A tryptophan on a β-strand is the landmark of this site, which also offers aromatic and charged side chains from loops and helices. The target is a nitroreductase family deazaflavin-dependent oxidoreductase from Anaerolineae, and the binder is a helical minibinder of 88 residues.

Target sequence: MEDRSEIPFLYLTTTGWKSGQPHQIEIWFTALEDCFYIIAERGEKTHWVQNVRRQPAITFRVGEQMFKGTARMVEAEQEPQLHRQIQALSEAKYGWGDGLVVELKPKQKV

Starting binder: SLEERKRRIDEELRRLLALGPAAKPFLGAALRRIVRQIEDAGSDEEREEVERHLRRALESYRAQRERAPPEERRTYDDVIGVILQALN

Folding the sequences together gives this model.
């Protein structure tokens, strides 16, 4: 069960890996414990995934709260319980949970 | 064909909107079908045109959401979310 069940979208700002420019996306998300999770249906071909891989320091907003934090991939083979749990949360919230799972760990409220 | 891919996308989105609150269990299947239209496009140019079509649809559904009664806005957010997930 995520903290903001009525909030549908998170706003993630990444650094473009070629351009160096900020890129903001609007995306479905879930929350678990102290972290937020987003899923890329198109996997590794996804531009924001590529940006995060080059620069994992990110900024994101949920509702009224802005965070600085870090992004990391959650791999099913290495973290099968967490991966299944995030897929289930996303399935419950949006009817969908397949794809590349990315954890957004807040480090600082902004 | 490119026009057939666009038509399939429009049909998926209209079906979700028509289902209203009952759309939730179908969002994933619709998302997968729409992403398939992007990925199966026959060239980079066709893929970019499918993606542009989705961006036009996004603007249209956002405008409709703003005009909709508050109780209907969740369904528009679901449709908008599918488009955003397909484009992300």
């Amino acid at each position: 069960m995520e903290d903001r069940s009525e909030i549908p979208f998170l706003y993630l700002t990444t650094t473009g890996w070629k351009s160096g420019q900020p890129h903001q996306i609007e995306i479905w998300f879930t929350a678990l414990e102290d972290c937020f999770y987003i899923i890329a249906e198109r996997g590794e071909k996804t531009h924001w995934v590529q940006n995060v891989r080059r620069q994992p320091a990110i900024t994101f907003r949920v509702g009224e709260q802005m965070f600085k934090g870090t992004a990391r991939m959650v791999e099913a083979e290495q973290e099968p319980q967490l991966h299944r749990q995030i897929q289930a949360l996303s399935e419950a919230k949006y009817g969908w949970g397949d794809g590349l799972v990315v954890e957004l760990k807040p480090k600082q409220k902004v | 064909s490119l026009e057939e891919r666009k038509r399939r996308i429009d049909e998926e989105l209209r079906r979700l909107l028509a289902l209203g609150p009952a759309a939730k269990p179908f969002l994933g299947a619709a998302l997968r079908r729409i992403v398939r239209q992007i990925e199966d496009a026959g060239s980079d140019e066709e893929r970019e045109e499918v993606e542009r079509h989705l961006r036009r649809a996004l603007e249209s559904y956002r405008a409709q959401r703003e005009r909709a009664p508050p109780e209907e806005r969740r369904t528009y957010d679901d449709v908008i979310g599918v488009i955003l997930q397909a484009l992300n």

All structures here are modeled, so every effect on binding is a prediction rather than a measurement. Each candidate makes substitutions in the parent, the best binder so far, and is compared with it.

## Candidate 1: position 31

The substitution p.Leu31Asn replaces a helix 2 leucine that rests against target Glu41 and Trp96. With it introduced, predicted affinity falls. Asn31 hydrogen-bonds to Glu41 but leaves Trp96, suggesting that the polar bond does not repay the lost nonpolar contact.

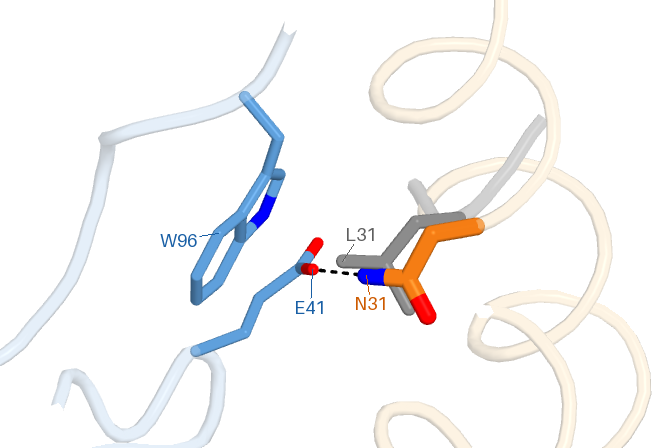
The p.Leu31Asn site, with the old side chain gray, the new one orange, and target Glu41 and Trp96 blue. Here and below, any dashes link polar atoms that lie close in one sampled model; some don't hold up in repeat predictions, and the text doesn't count them.

## Candidate 2: position 81

In helix 4, p.Gly81Ala adds a methyl where glycine only grazes target Phe9 and Trp28. It greatly weakens predicted binding. Ala81 meets both rings, while binder Gln85 loses its hydrogen bond to the Trp28 backbone. Even a methyl may hold the helix too far out.

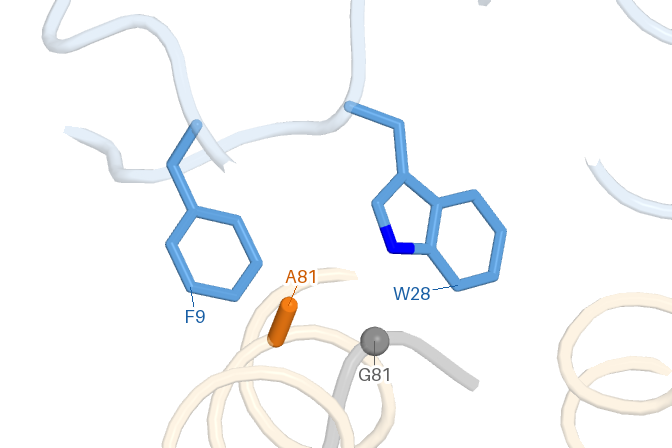
Binder p.Gly81Ala beside target Phe9 and Trp28.

## Candidate 3: position 31

The substitution p.Leu31Arg puts a charge in place of the leucine lying on target Glu41 and Trp96. In modeled binding, this variant is severely impaired. Arg31 keeps both contacts and forms a salt bridge with Glu41, but binder Val35 loses target Glu41 and Arg42, and binder Lys24 its packing against target Lys93. The longer side chain probably displaces helix 2.

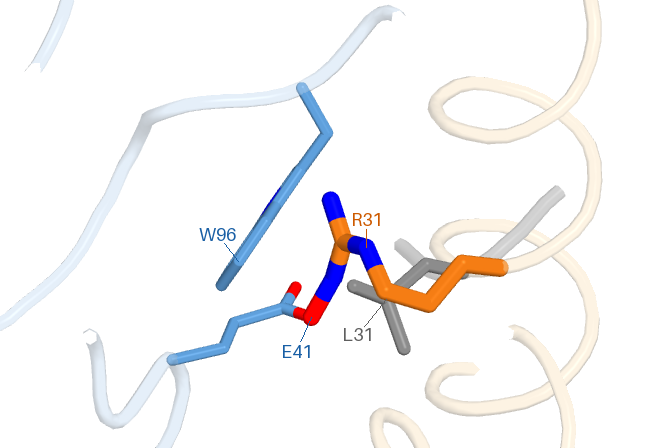
Binder p.Leu31Arg with target Glu41 and Trp96.

## Candidate 4: positions 24, 39 and 84

This candidate is p.Lys24Asp/p.Glu39Asp/p.Leu84Gln. In helix 2, Lys24 hydrogen-bonds to the target backbone at Ala92 and Lys93 and lies along Lys93 and Tyr94, while Glu39 brushes target Arg42. In helix 4, Leu84 contacts target Phe9 and Glu26. Compared with the parent, the set produces looser predicted binding.

Asp39 forms a salt bridge with Arg42, and Gln84 bonds to the Glu26 backbone. However, Gln84 leaves Phe9, Asp24 nearly disengages, and binder Gln85 loses its bond to the backbone of target Ile39. These losses seem to outweigh the gains, though no single substitution can be blamed.

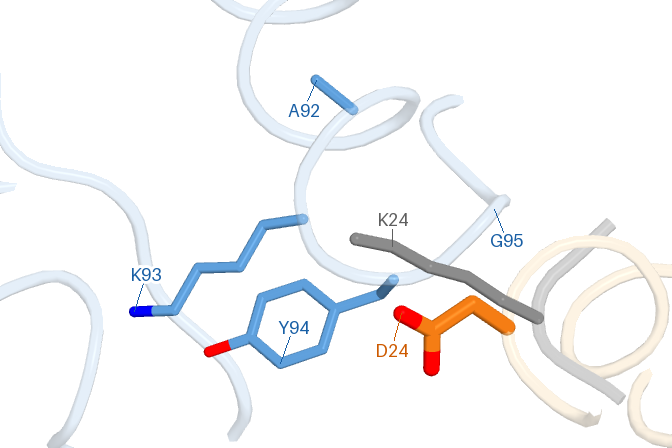
Binder p.Lys24Asp near target Ala92, Lys93, Tyr94 and Gly95.

## Candidate 5: position 84

Here p.Leu84Lys alone replaces the leucine touching target Phe9 and Glu26. With lysine introduced, computed affinity drops. Lys84 touches Glu26 without a salt bridge and gives up Phe9, so covering that ring appears to be the leucine's contribution.

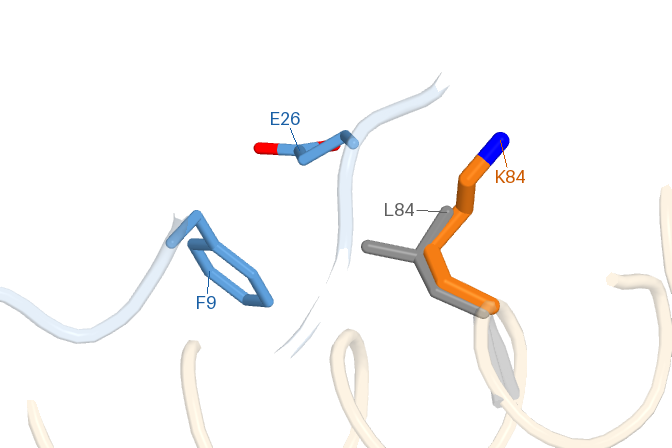
Binder p.Leu84Lys with target Phe9 and Glu26.

## Candidate 6: position 27

In helix 2, p.Leu27Ala trims a leucine pressed against target Trp28 and Tyr94. It improves predicted binding, and this candidate becomes the parent. Ala27 only skims target Tyr94 and Gly95, while binder Lys24 gains contact with Gly95. Less bulk may let the helix settle more comfortably against this stretch.

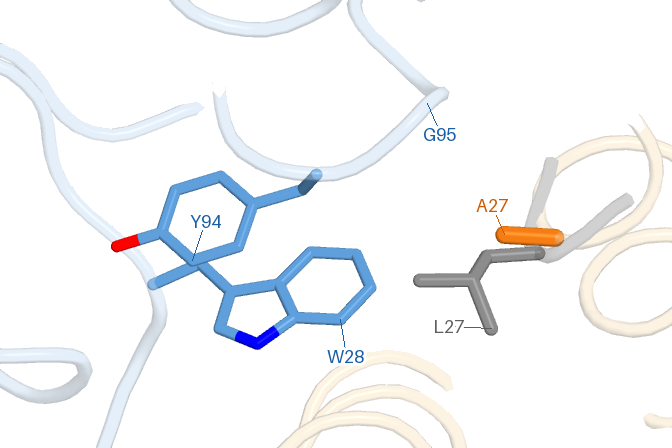
Binder p.Leu27Ala among target Trp28, Tyr94 and Gly95.

## Candidate 7: position 59

The substitution p.Glu59Ala removes a helix 3 charge that has no lasting target contact. In predicted binding, the variant is essentially unchanged, and the parent stays. Ala59 is also out of contact, which likely explains the indifference.

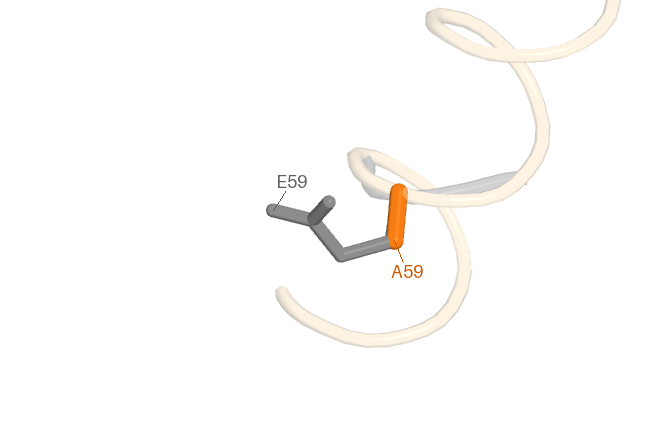
Binder p.Glu59Ala, with no target residue near enough to draw.

## Candidate 8: positions 24, 77 and 88

Next is p.Lys24Tyr/p.Asp77Tyr/p.Asn88Leu. Lys24 now bonds to the backbone of target Ala92 and touches Tyr94 and Gly95. Asp77, in helix 4, meets target Pro8 and Phe9, and terminal Asn88 touches target Ile25 and bonds to the Glu26 backbone. Against the parent, the set produces much looser modeled binding.

Both tyrosines find packing partners, and Leu88 reaches target Ile25, Ile27 and Trp48. Yet both backbone bonds vanish, and binder Gln85 trades its bond to target Trp28 for one to Glu41. Added nonpolar contact seems a poor exchange for those hydrogen bonds.

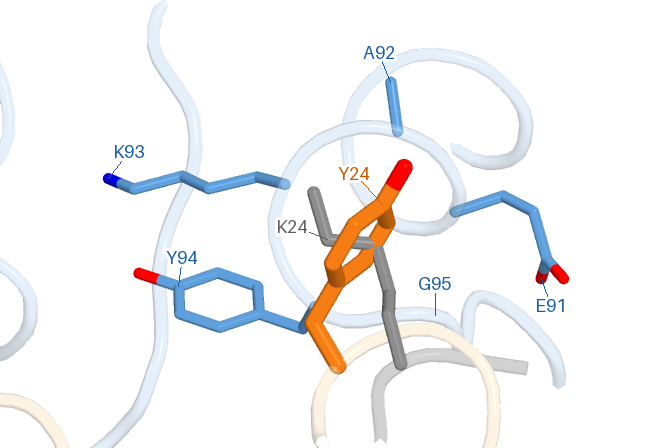
Binder p.Lys24Tyr along target Glu91 through Gly95.

## Candidate 9: position 80

In helix 4, p.Ile80Trp enlarges a residue seated on target Phe9. With tryptophan introduced, expected affinity declines. Trp80 lies against target Glu26 instead, perhaps because its ring cannot fit beside Phe9.

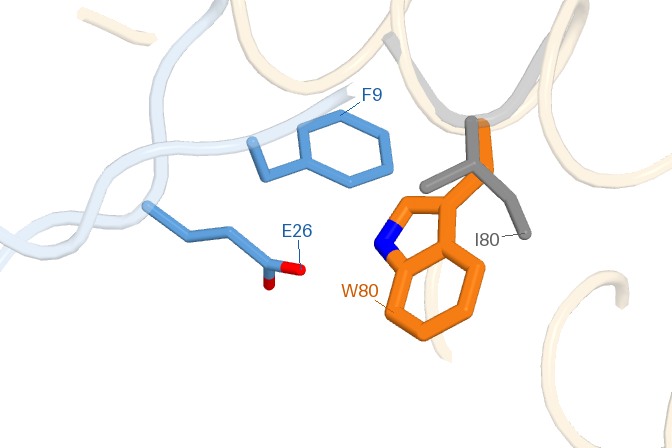
Binder p.Ile80Trp with target Phe9 and Glu26.

## Candidate 10: position 82

The substitution p.Val82Tyr replaces a helix 4 valine resting on target Trp28. It sharply weakens predicted binding. Tyr82 keeps Trp28 and bonds to the backbone of target Tyr94, but binder Lys24 loses Tyr94 and binder Gln85 its bond to Trp28. The large ring probably crowds these neighboring interactions.

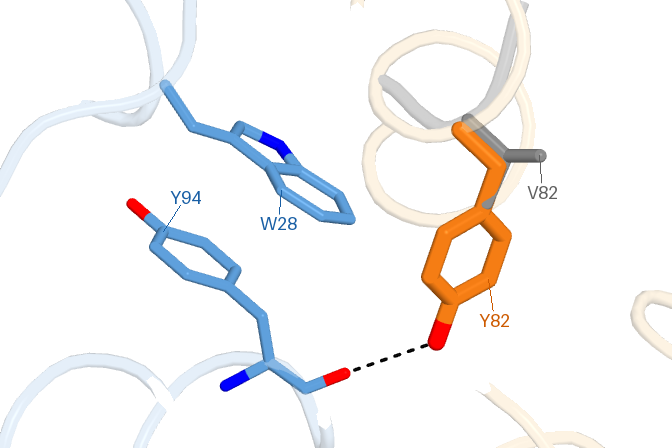
Binder p.Val82Tyr beside target Trp28 and Tyr94.

## Candidate 11: position 24

Here p.Lys24Phe replaces the lysine that bonds to target Ala92 and touches Tyr94 and Gly95. Binding-wise, the variant is predicted to be about unchanged, and it is not kept. Phe24 spreads over target Ala92 through Gly95, and the backbone of binder Asn88 gains a bond to target Trp48. These gains may offset the lost hydrogen bond.

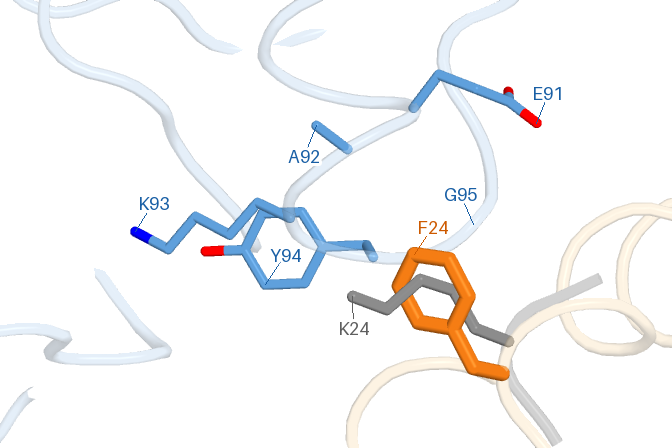
Binder p.Lys24Phe along target Glu91 through Gly95.

## Candidate 12: positions 35, 62 and 85

The set p.Val35Pro/p.Arg62Asn/p.Gln85Asn spans helices 2, 3 and 4. Val35 touches target Arg42, and Arg62 forms a salt bridge with target Glu26. Gln85 bonds to the target backbone at Trp28 and Ile39 while lying against Trp28 and Trp96. Relative to the parent, the set produces far looser computed binding.

All three positions largely disengage, and binder Leu31 swaps target Glu41 for Trp28. Asparagine is probably too short for either role, and proline may distort helix 2, but their shares cannot be separated.

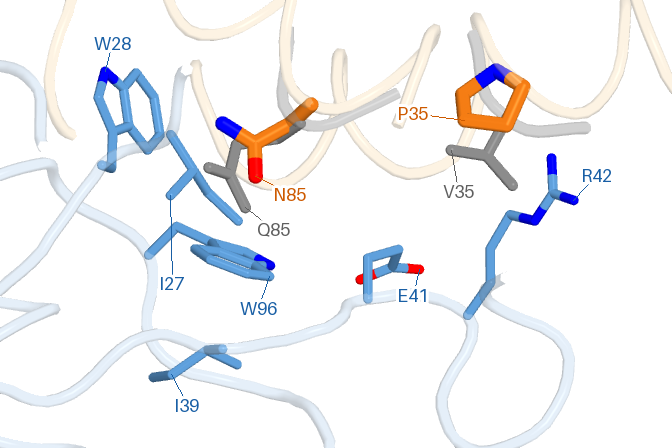
Binder p.Val35Pro/p.Gln85Asn with target Ile27, Trp28, Ile39, Glu41, Arg42 and Trp96.

## Candidate 13: position 82

The substitution p.Val82Glu puts an acid where valine meets target Trp28. With it introduced, predicted affinity holds roughly steady, and the parent stays. Glu82 still lies against the ring, its methylene groups plausibly standing in for valine.

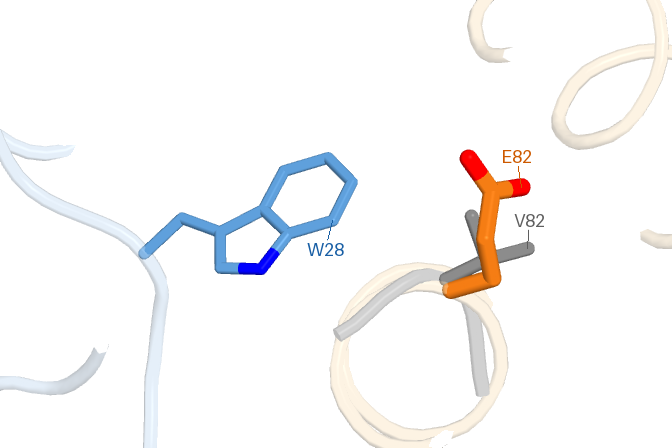
Binder p.Val82Glu beside target Trp28.

## Candidate 14: positions 38, 78 and 84

In p.Ile38Gln/p.Asp78Met/p.Leu84Arg, the outgoing Ile38 of helix 2 grazes target Arg42, Asp78 of helix 4 grazes target Trp28, and Leu84 contacts target Phe9 and Glu26. The combination weakens modeled binding. Gln38 and the backbone of binder Ala86 bond to Arg42, Met78 stays peripheral, and Arg84 keeps only Glu26. Losing Phe9 is a plausible cause, as with lysine at position 84.

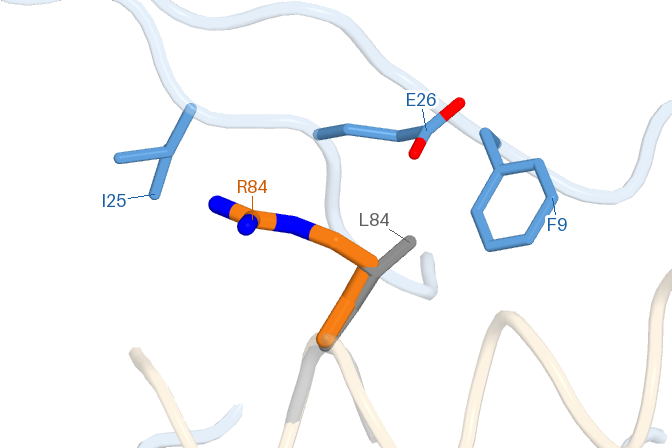
Binder p.Leu84Arg near target Phe9, Ile25 and Glu26.

## Candidate 15: positions 9, 47 and 77

This candidate is p.Ile9Val/p.Arg47Lys/p.Asp77Leu. Binder Ile9 (helix 1) and Arg47 (helix 3) have no stable target contact, while Asp77 sits on target Pro8 and Phe9. In predicted binding the variant is improved, and all three substitutions join p.Leu27Ala in the parent.

Leu77 keeps both partners, Val9 and Lys47 remain off the interface, and the backbone of binder Asn88 bonds to target Trp48. Leucine should suit two nonpolar rings better than a carboxylate does, but its effect is not isolated.

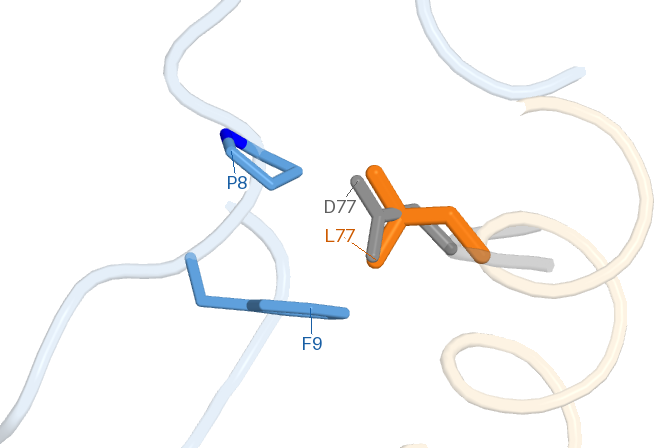
Binder p.Asp77Leu with target Pro8 and Phe9.

## Candidate 16: position 82

The substitution p.Val82Ala shortens the valine on target Trp28. Compared with the parent, it produces looser predicted binding. Ala82 hardly reaches the ring, suggesting that this position needs more than a methyl.

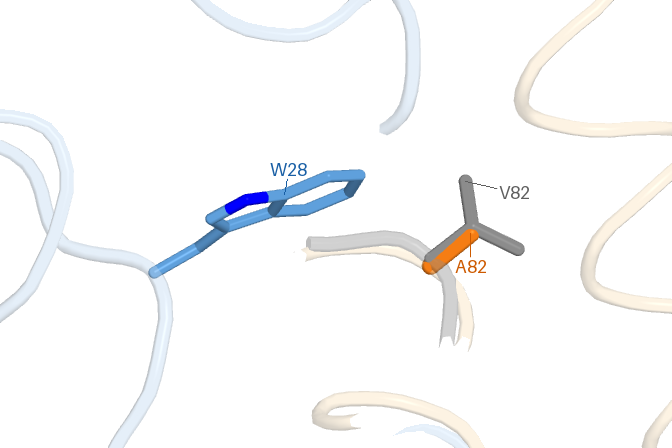
Binder p.Val82Ala beside target Trp28.

## Candidate 17: position 19

In helix 1, p.Leu19Ala trims a leucine with no persistent target contact. With alanine introduced, computed affinity stays about level, and the parent is retained. Ala19 is likewise off the interface, and a new contact between binder Lys24 and target Lys93 brings no evident benefit.

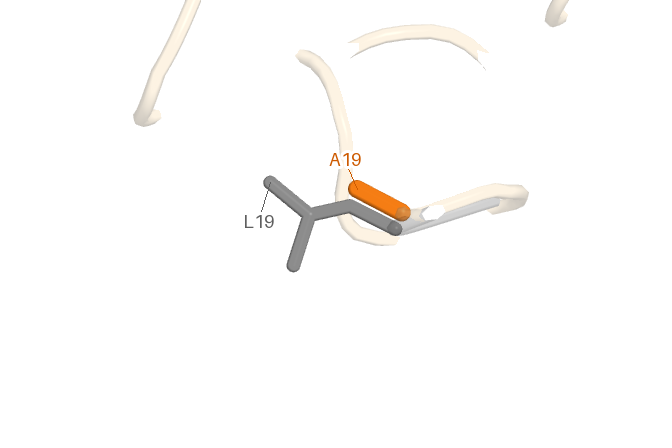
Binder p.Leu19Ala, too far from the target for any of its residues to appear.

## Candidate 18: positions 35, 51 and 82

The set p.Val35Phe/p.Glu51Tyr/p.Val82Leu replaces a valine on target Glu41 and Arg42, a helix 3 glutamate paired with Arg42, and the valine on target Trp28. It weakens predicted binding. Phe35 and Leu82 keep their partners, but Tyr51 offers a hydrogen bond in place of the salt bridge. Binder Leu31, Gln85 and Asn88 lose their links to target Glu41, Ile39 and Trp48, respectively. Extra bulk and the lost charge may both contribute.

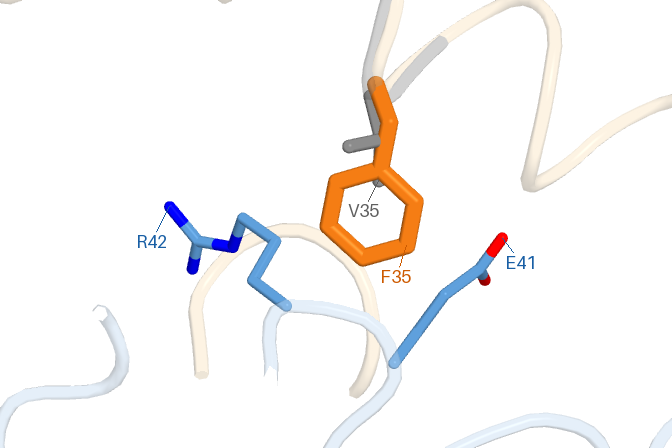
Binder p.Val35Phe with target Glu41 and Arg42.

## The resulting design

The best design is candidate 15, carrying p.Ile9Val/p.Leu27Ala/p.Arg47Lys/p.Asp77Leu. Its predicted binding is far better than that of the starting binder, and its interface is modeled with confidence.

Final binder: SLEERKRRVDEELRRLLALGPAAKPFAGAALRRIVRQIEDAGSDEEKEEVERHLRRALESYRAQRERAPPEERRTYLDVIGVILQALN

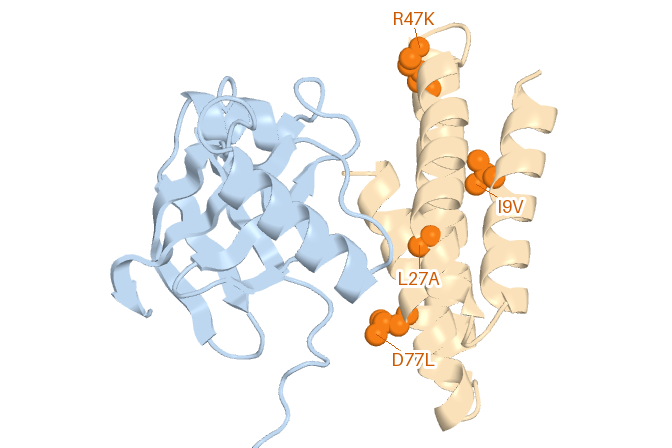
The final complex, with the target pale blue, the binder pale orange, and the substituted side chains as orange spheres.

## What the target wants

On binder helix 4, the predictions favor aliphatic side chains around target Phe9: Ile80, Leu84 and probably Leu77. Beside target Trp28, they favor glycine at 81 and a moderate size at 82, where valine and glutamate do comparably while alanine and tyrosine fall short. Binder Gln85 and Asn88 supply hydrogen bonds to the target backbone, and every candidate that loses one from Gln85 fares worse.

On helix 2, the models prefer a small residue at 27 and leucine at 31, against target Glu41 and Trp96. Position 24 accepts lysine or phenylalanine along target Tyr94 and Gly95. The best design also keeps Val35 and pairs opposite charges: binder Arg32 with target Asp98, binder Glu39 and Glu51 with target Arg42, and binder Arg62 with target Glu26. None of these is tested alone.

The predictions argue against trading contact with target Phe9 or Trp96 for polar groups, and against bulk that gains a local contact while breaking hydrogen bonds or packing elsewhere.